Designing a minibinder against a NodB homology domain

How does a small protein grip a surface crowded with charges that water already solvates well? This site on a NodB homology domain-containing protein from Actinomycetes mixes arginines and acidic residues with leucine, proline, methionine and alanine, so a binder must cover nonpolar surface while accommodating charged neighbors. Every structure and outcome here is computed, and none rests on a measurement.

Target sequence: MTTARRVVLTFDNGPTPGVTEQVLDHLASRSLQAVFFMVGRDLLDPARRRLAESVKAAGHWIGNHTMTHSVLLGTDDSPDLPRREIAAASEVLGDLADERKLFRPWGGGGVLDRRLFHRRSLQFLADHGYTCLLWNSVPRDWEDEKGWPARARADIDAKAHTVVVLHDIPGAALAALPQFLDDLLDAGTEFTREFPEDCLAVDAGMITPVAEAYVQRSE

Starting binder, 65 residues: GPSGPSLKDMAKRRKRIARLVAQLRATVQEMKAAGGATPEEEREFQRLLRKLRAAMLEYDELHAQ

Modelled complex:
Amino acid sequence: MTTARRVVLTFDNGPTPGVTEQVLDHLASRSLQAVFFMVGRDLLDPARRRLAESVKAAGHWIGNHTMTHSVLLGTDDSPDLPRREIAAASEVLGDLADERKLFRPWGGGGVLDRRLFHRRSLQFLADHGYTCLLWNSVPRDWEDEKGWPARARADIDAKAHTVVVLHDIPGAALAALPQFLDDLLDAGTEFTREFPEDCLAVDAGMITPVAEAYVQRSE
Amino acid sequence: GPSGPSLKDMAKRRKRIARLVAQLRATVQEMKAAGGATPEEEREFQRLLRKLRAAMLEYDELHAQ
């Protein structure tokens, strides 16, 4: 007797006109909800911001994916980095974000290592009440439009609770998404937005033991 | 100095932050209309982002008093 696999669907680097609308349609037609991590600089575009408002109106959660999507937080020890890359993006998000204060760092291709955080950036996230969600499945949809579902399913089959990183950008998750979702539903997958503890670097302002593996060592 | 900042002081700083976000938005709209960022537009974006970061630090420091 097997326990149902739990999956958190997450999408990074949207919203993208012409792509995100279709992702939303595929989710809505299956009564599924996801988490979208958005880059602050992209939301300065009014068309993208209007689309982000549609994401929220459809019931999905929106999180902060840094201001520029260009810095591994552990590789820059500038005292101003957390405000420049985290807080600035939250200001731009405004009421698109909610009291959960969700954040996801840039991982440089989905890599979990000590470049992910500087101690200062982790402390900033904690001091300001963020929940920092990492991941445990990176099927690399951005570079393998056809092959990513097999990698994601392998991760889901191997884990009780999987946080899958997809991208609502051109040439990434969209084309294979409907079949991927249908296959998971046919398999009895539980879609949830409860986050596994081993993917939380910061939980509502509390730095977790998980974070310590991903912090640049300080002297 | 007085105990904590006045409501007017905090409101003034929130307005400055809002104006800096609006300036960042205008810069991005200019880049999009031009079909991409020139080096000068990128420098202006980075300059405004640094000002926004500084304004938020000042706000946080006053809020903590």

The binder presents two helices. Helix 1 reaches from target E91 to L44, D45 and P46, while helix 2 runs past target R41 and M67 and along the stretch from D80 to E91. All substitutions are in the binder, and each variant is compared with the parent sequence, meaning the best design so far.

H63A computes as positive for binding against the starting sequence. Neither histidine nor alanine keeps a steady target contact here, near the end of helix 2, so contacts do not explain the gain. H63A is carried forward.

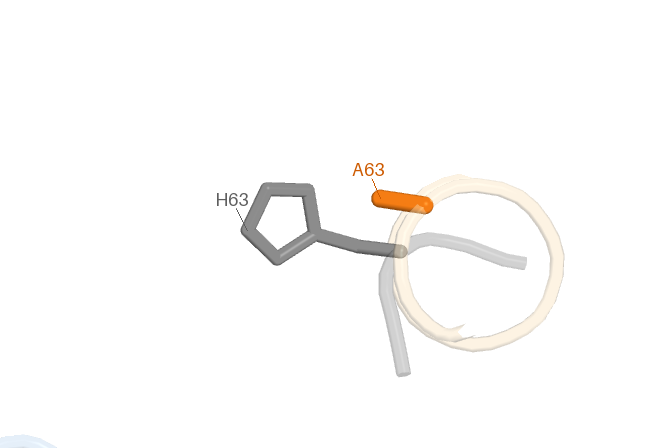
H63A, with no target residue near enough to draw; close-ups show old side chains in gray, new ones in orange and target residues in blue. Only one of the repeated predictions is pictured each time, with dashes for its possible hydrogen bonds; the text follows the consensus of the predictions, so the two can differ.

In the M56L variant, the binder's predicted hold is stronger. The parent's methionine, on helix 2, rests on target A87 and A88; leucine covers both and also meets E91. Its branched, less flexible side chain probably fits this alanine surface better. M56L joins the parent sequence.

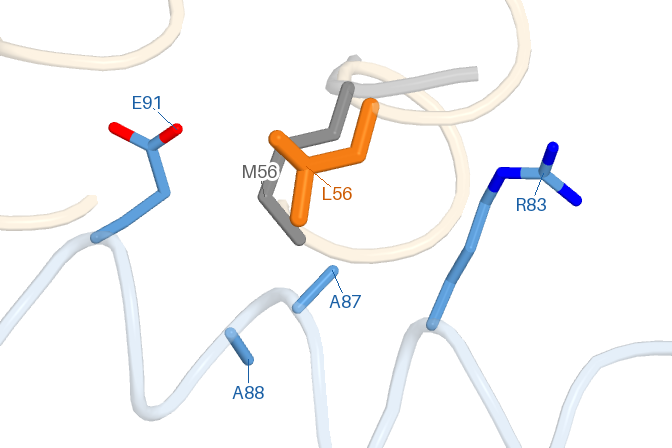
M56L beside target R83, A87, A88 and E91.

The binder with M31W is predicted to underperform the parent sequence by a wide margin. The helix 1 methionine only grazes target R41, yet tryptophan leaves no reliable bound arrangement. The large ring may not fit there, and methionine stays.

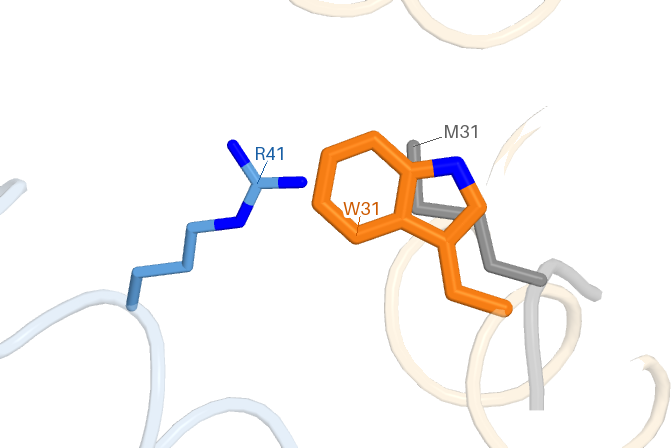
M31W overlaid on the parent's pose, near target R41.

With the parent sequence as the baseline, V28A+F45E sharply lowers predicted affinity. Binder V28, on helix 1, contacts target L44 and D45, while F45, on helix 2, lies against target R41 and L44. The variant cannot be placed with confidence. Losing nonpolar cover around L44 is a likely cause, though neither substitution can be blamed alone. Both are dropped.

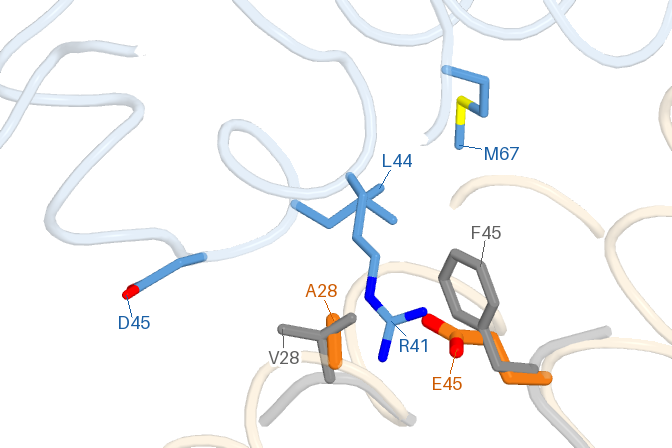
V28A+F45E overlaid on the parent's pose, with target R41, L44, D45 and M67.

Think of L56V as a large downgrade to modelled binding. Leucine spans target A87, A88 and E91, whereas valine yields no dependable complex. Being nonpolar is evidently insufficient: valine is shorter and less suited to a helix, and either could matter. Leucine is retained.

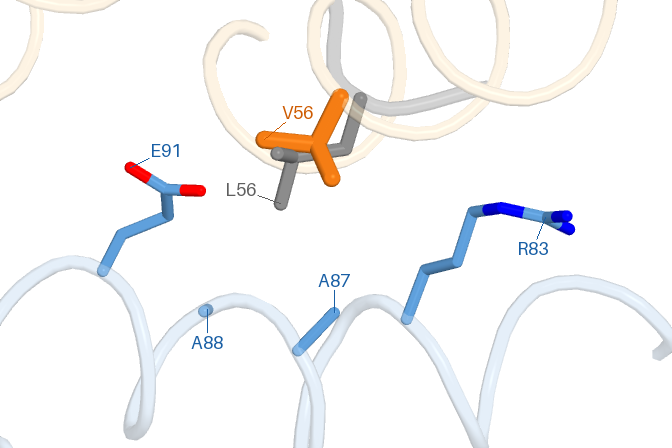
L56V overlaid on the parent's pose, with target R83, A87, A88 and E91.

Computed against the parent sequence, Q29M+R53A is strongly positive for binding. On helix 1, methionine takes over glutamine's contact with target P46, plausibly a better match for the nonpolar ring. On helix 2, alanine gives up arginine's salt bridge to target D80 but still touches R83 and R84, and removing a positive charge beside those arginines may help. Elsewhere, binder L24 loses its packing against target L44, and binder R25 no longer sits near the like-charged target R49. The credit cannot be divided, and both substitutions are carried forward.

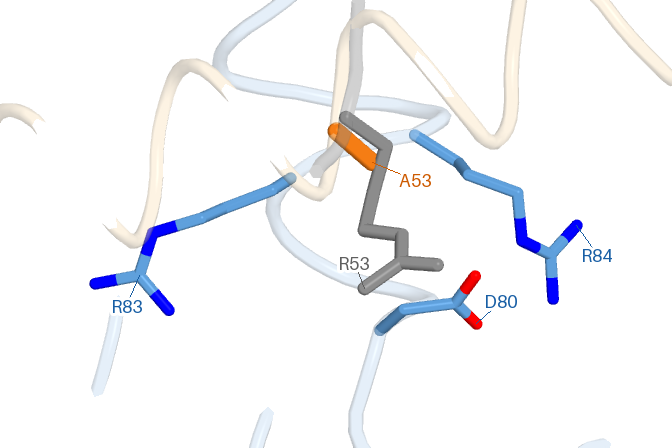
R53A beside target D80, R83 and R84.

In the E42Y+L56K variant, the predicted hold is much weaker. Tyrosine, on helix 2, forfeits the salt bridge to target R41 and finds no steady partner. Lysine gains a salt bridge to target E91 and touches R83 and A87, but leaves A88. Binder F45 also loses target L44. The new ion pair apparently cannot repay these combined losses, and the parent stands.

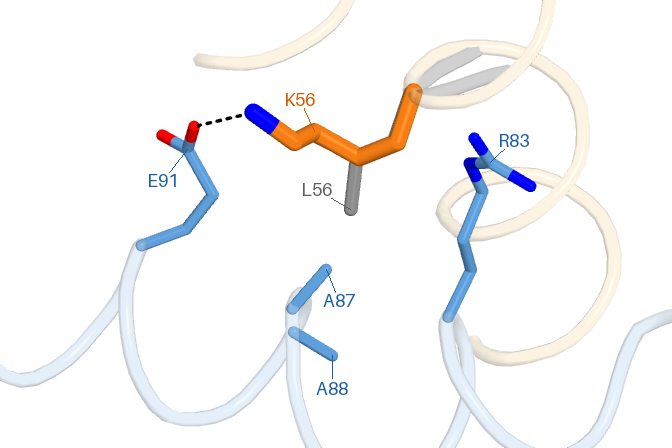
L56K beside target R83, A87, A88 and E91.

The binder with L24D+L57Q is expected to fall far short of the parent sequence. On helix 2, glutamine keeps leucine's contact with target R83. On helix 1, aspartate loses the faint contacts of L24 with target L44 and M67. Other helix 1 contacts rearrange: binder R14 and I17 leave target E91, binder R25 trades target L44 for E91, and binder M29 and K32 reach target R49 and R41, respectively. A charge at position 24 may displace the helix, although the pair does not isolate this. Neither substitution is kept.

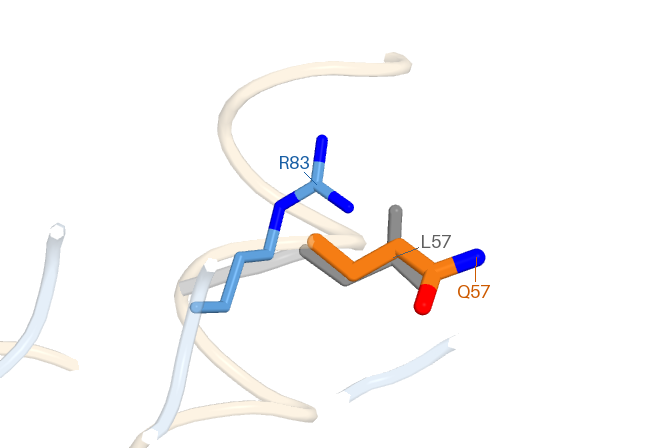
L57Q beside target R83.

Relative to the parent sequence, V28I+K32Q keeps predicted affinity near baseline. Isoleucine adds target R41 to valine's L44 contact. Further along helix 1, glutamine still lies against target D45, with a hydrogen bond replacing lysine's salt bridge. With no net benefit, the parent remains.

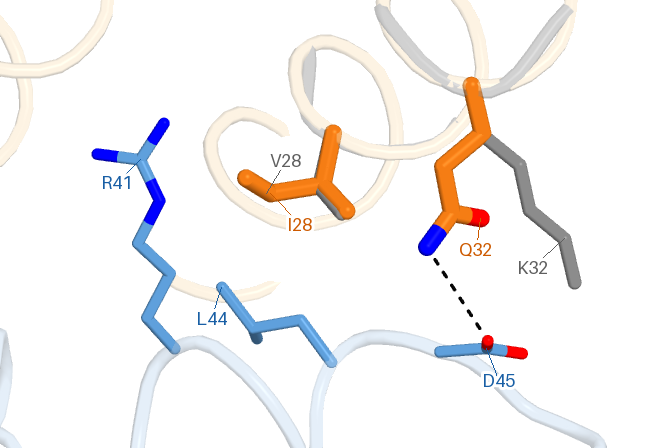
V28I+K32Q beside target R41, L44 and D45.

Think of S6V as roughly neutral for predicted binding. This position lies in the binder's opening loop, where neither side chain steadily engages the target. Serine stays.

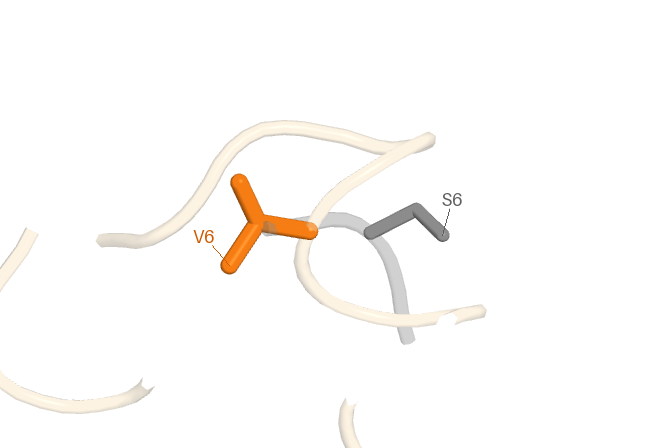
S6V, with no target residue near enough to draw.

Computed binding for K32N+R50K is about flat against the parent sequence. Asparagine hydrogen-bonds to target D45 in place of lysine's packing and salt bridge. On helix 2, binder R50 leans on the like-charged target R84, whereas lysine only brushes target D80 and R84. Lost packing may offset eased repulsion. Neither substitution is adopted.

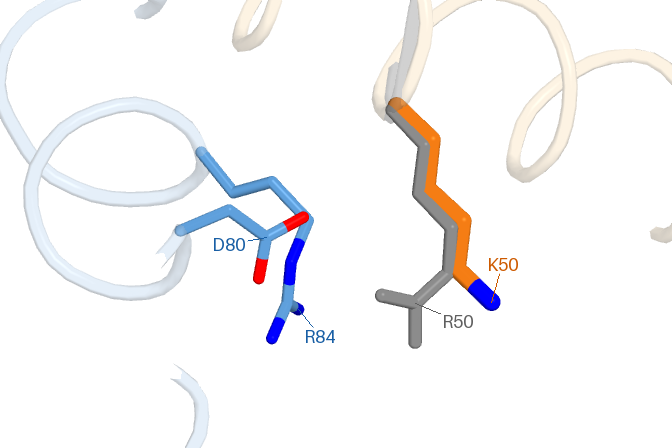
R50K beside target D80 and R84.

In the A18K variant, the modelled hold is essentially unchanged. Neither residue has a lasting target contact from this helix 1 position, so the added charge seems to find no partner. Alanine is retained.

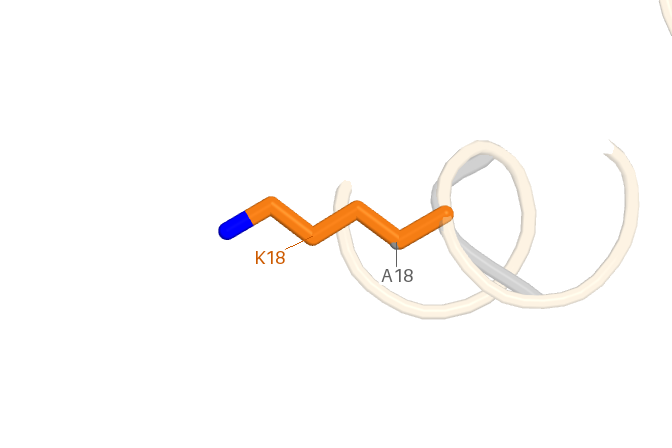
A18K, with no target residue near enough to draw.

The binder with V28I alone roughly matches the parent sequence in predicted binding. Isoleucine again touches target R41 as well as L44, and binder L24 regains its packing against L44. There appears to be room for the extra methyl group but no reward for it, so valine stays.

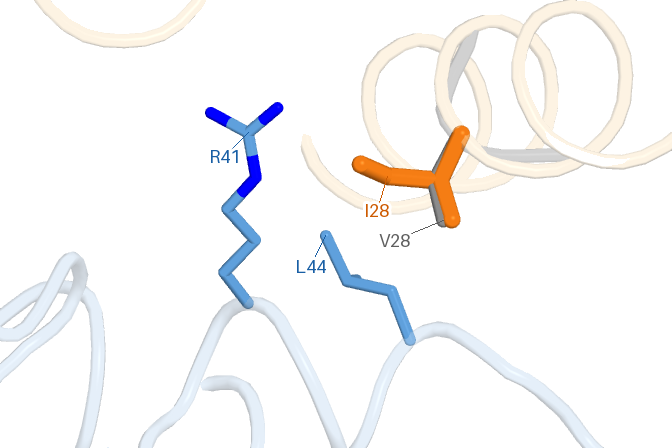
V28I beside target R41 and L44.

With the parent sequence as the baseline, K32E leaves predicted affinity about level. A salt bridge to target D45 becomes a close approach of two negative charges. Together with the glutamine and asparagine variants, this suggests that the bridge contributes little, perhaps because water screens it. The parent is unchanged.

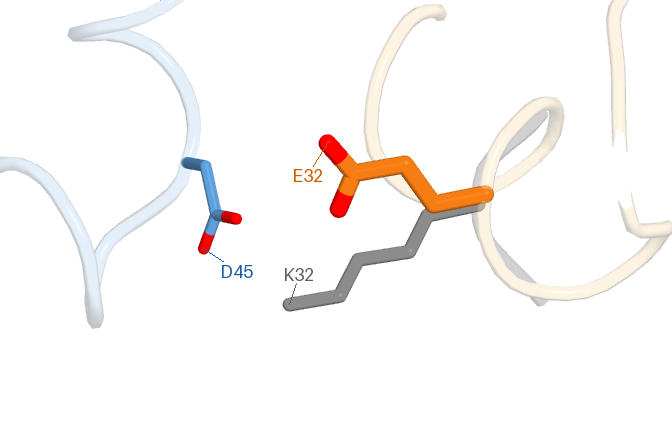
K32E beside target D45.

Think of A26E+V28I as close to neutral for computed binding. Position 26, on helix 1, has no steady target contact before or after. Isoleucine once more adds target R41, and binder L24 returns to target L44, just as with V28I alone. The pair is set aside.

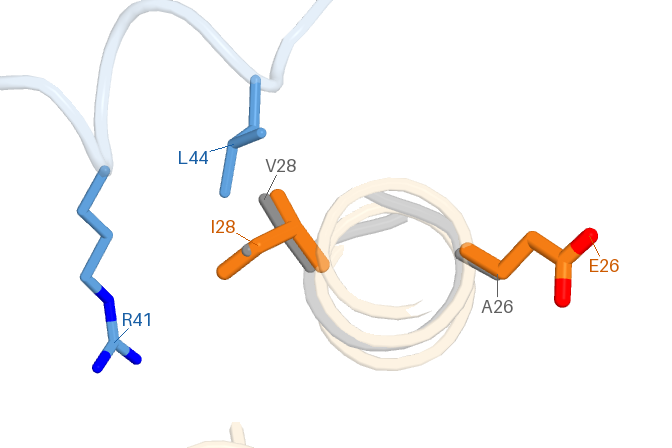
A26E+V28I, with target R41 and L44.

Computed against the parent sequence, L57E is essentially flat for binding. Glutamate rests on target R83 as leucine does, without forming a salt bridge, while binder L56 loses contact with target E91. Neighboring opposite charges evidently guarantee no gain, and leucine stays.

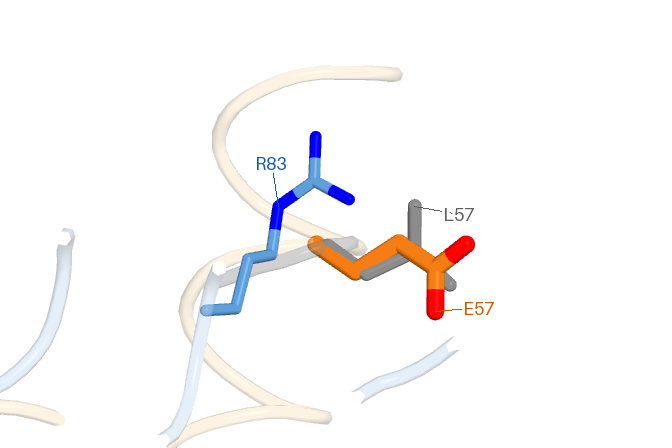
L57E beside target R83.

In the R25E+L49E variant, the predicted hold is far weaker. In the parent, binder R25 on helix 1 lies against target L44 and hydrogen-bonds to its backbone, while binder L49 on helix 2 contacts target M67 and R84. No trustworthy complex emerges for the variant. A charged glutamate side chain cannot donate that hydrogen bond and is costly to bury, so either substitution could be responsible. Both are dropped.

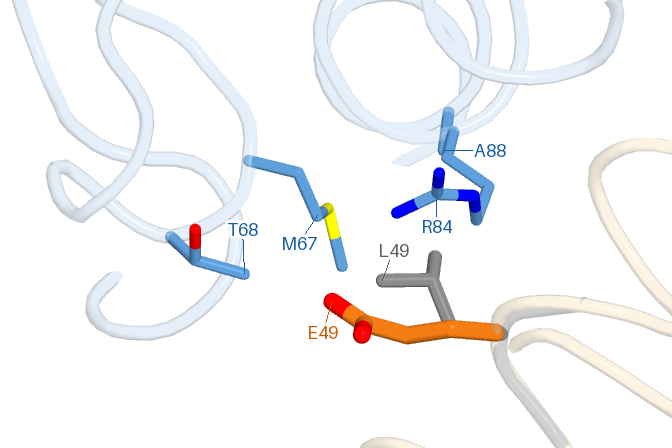
L49E overlaid on the parent's pose, with target M67, T68, R84 and A88.

The best design overall is Q29M+R53A+M56L+H63A, which has a confidently modelled interface and is predicted to bind far better than the start.

Final sequence: GPSGPSLKDMAKRRKRIARLVAQLRATVMEMKAAGGATPEEEREFQRLLRKLAAALLEYDELAAQ

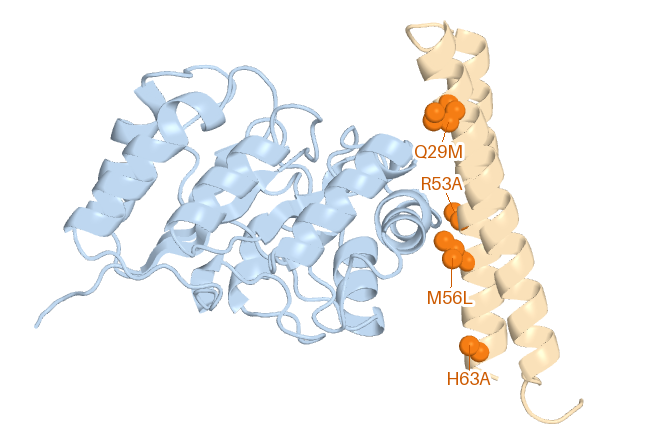
The final complex, with the target in pale blue, the binder in pale orange and side chains that differ from the start as orange spheres.

The predictions favor well-fitted nonpolar side chains at the heart of this interface. Binder position 56 does best with leucine, among the residues tried, over target A87 and A88. Valine or isoleucine at binder position 28 and phenylalanine at 45 cover target L44, while binder L49 and L52 meet target M67 and A88, respectively. Methionine at 29, against target P46, and alanine at 53, against target R83 and R84, are favored as a pair. Alanine at 63 helps without a steady contact.

Around this core, the favored design pairs binder R14, E42 and D60 with target E91, R41 and R83, respectively, and binder R25 with the backbone of target L44, though none of these links is tested alone. Binder position 32 accepts varied polar residues, and 6, 18, 26, 50 and 57 each tolerate a change. The predictions argue against tryptophan at 31 and valine at 56 and, on the evidence of paired substitutions, against putting charges in place of the binder's nonpolar residues at 24, 45, 49 and 56.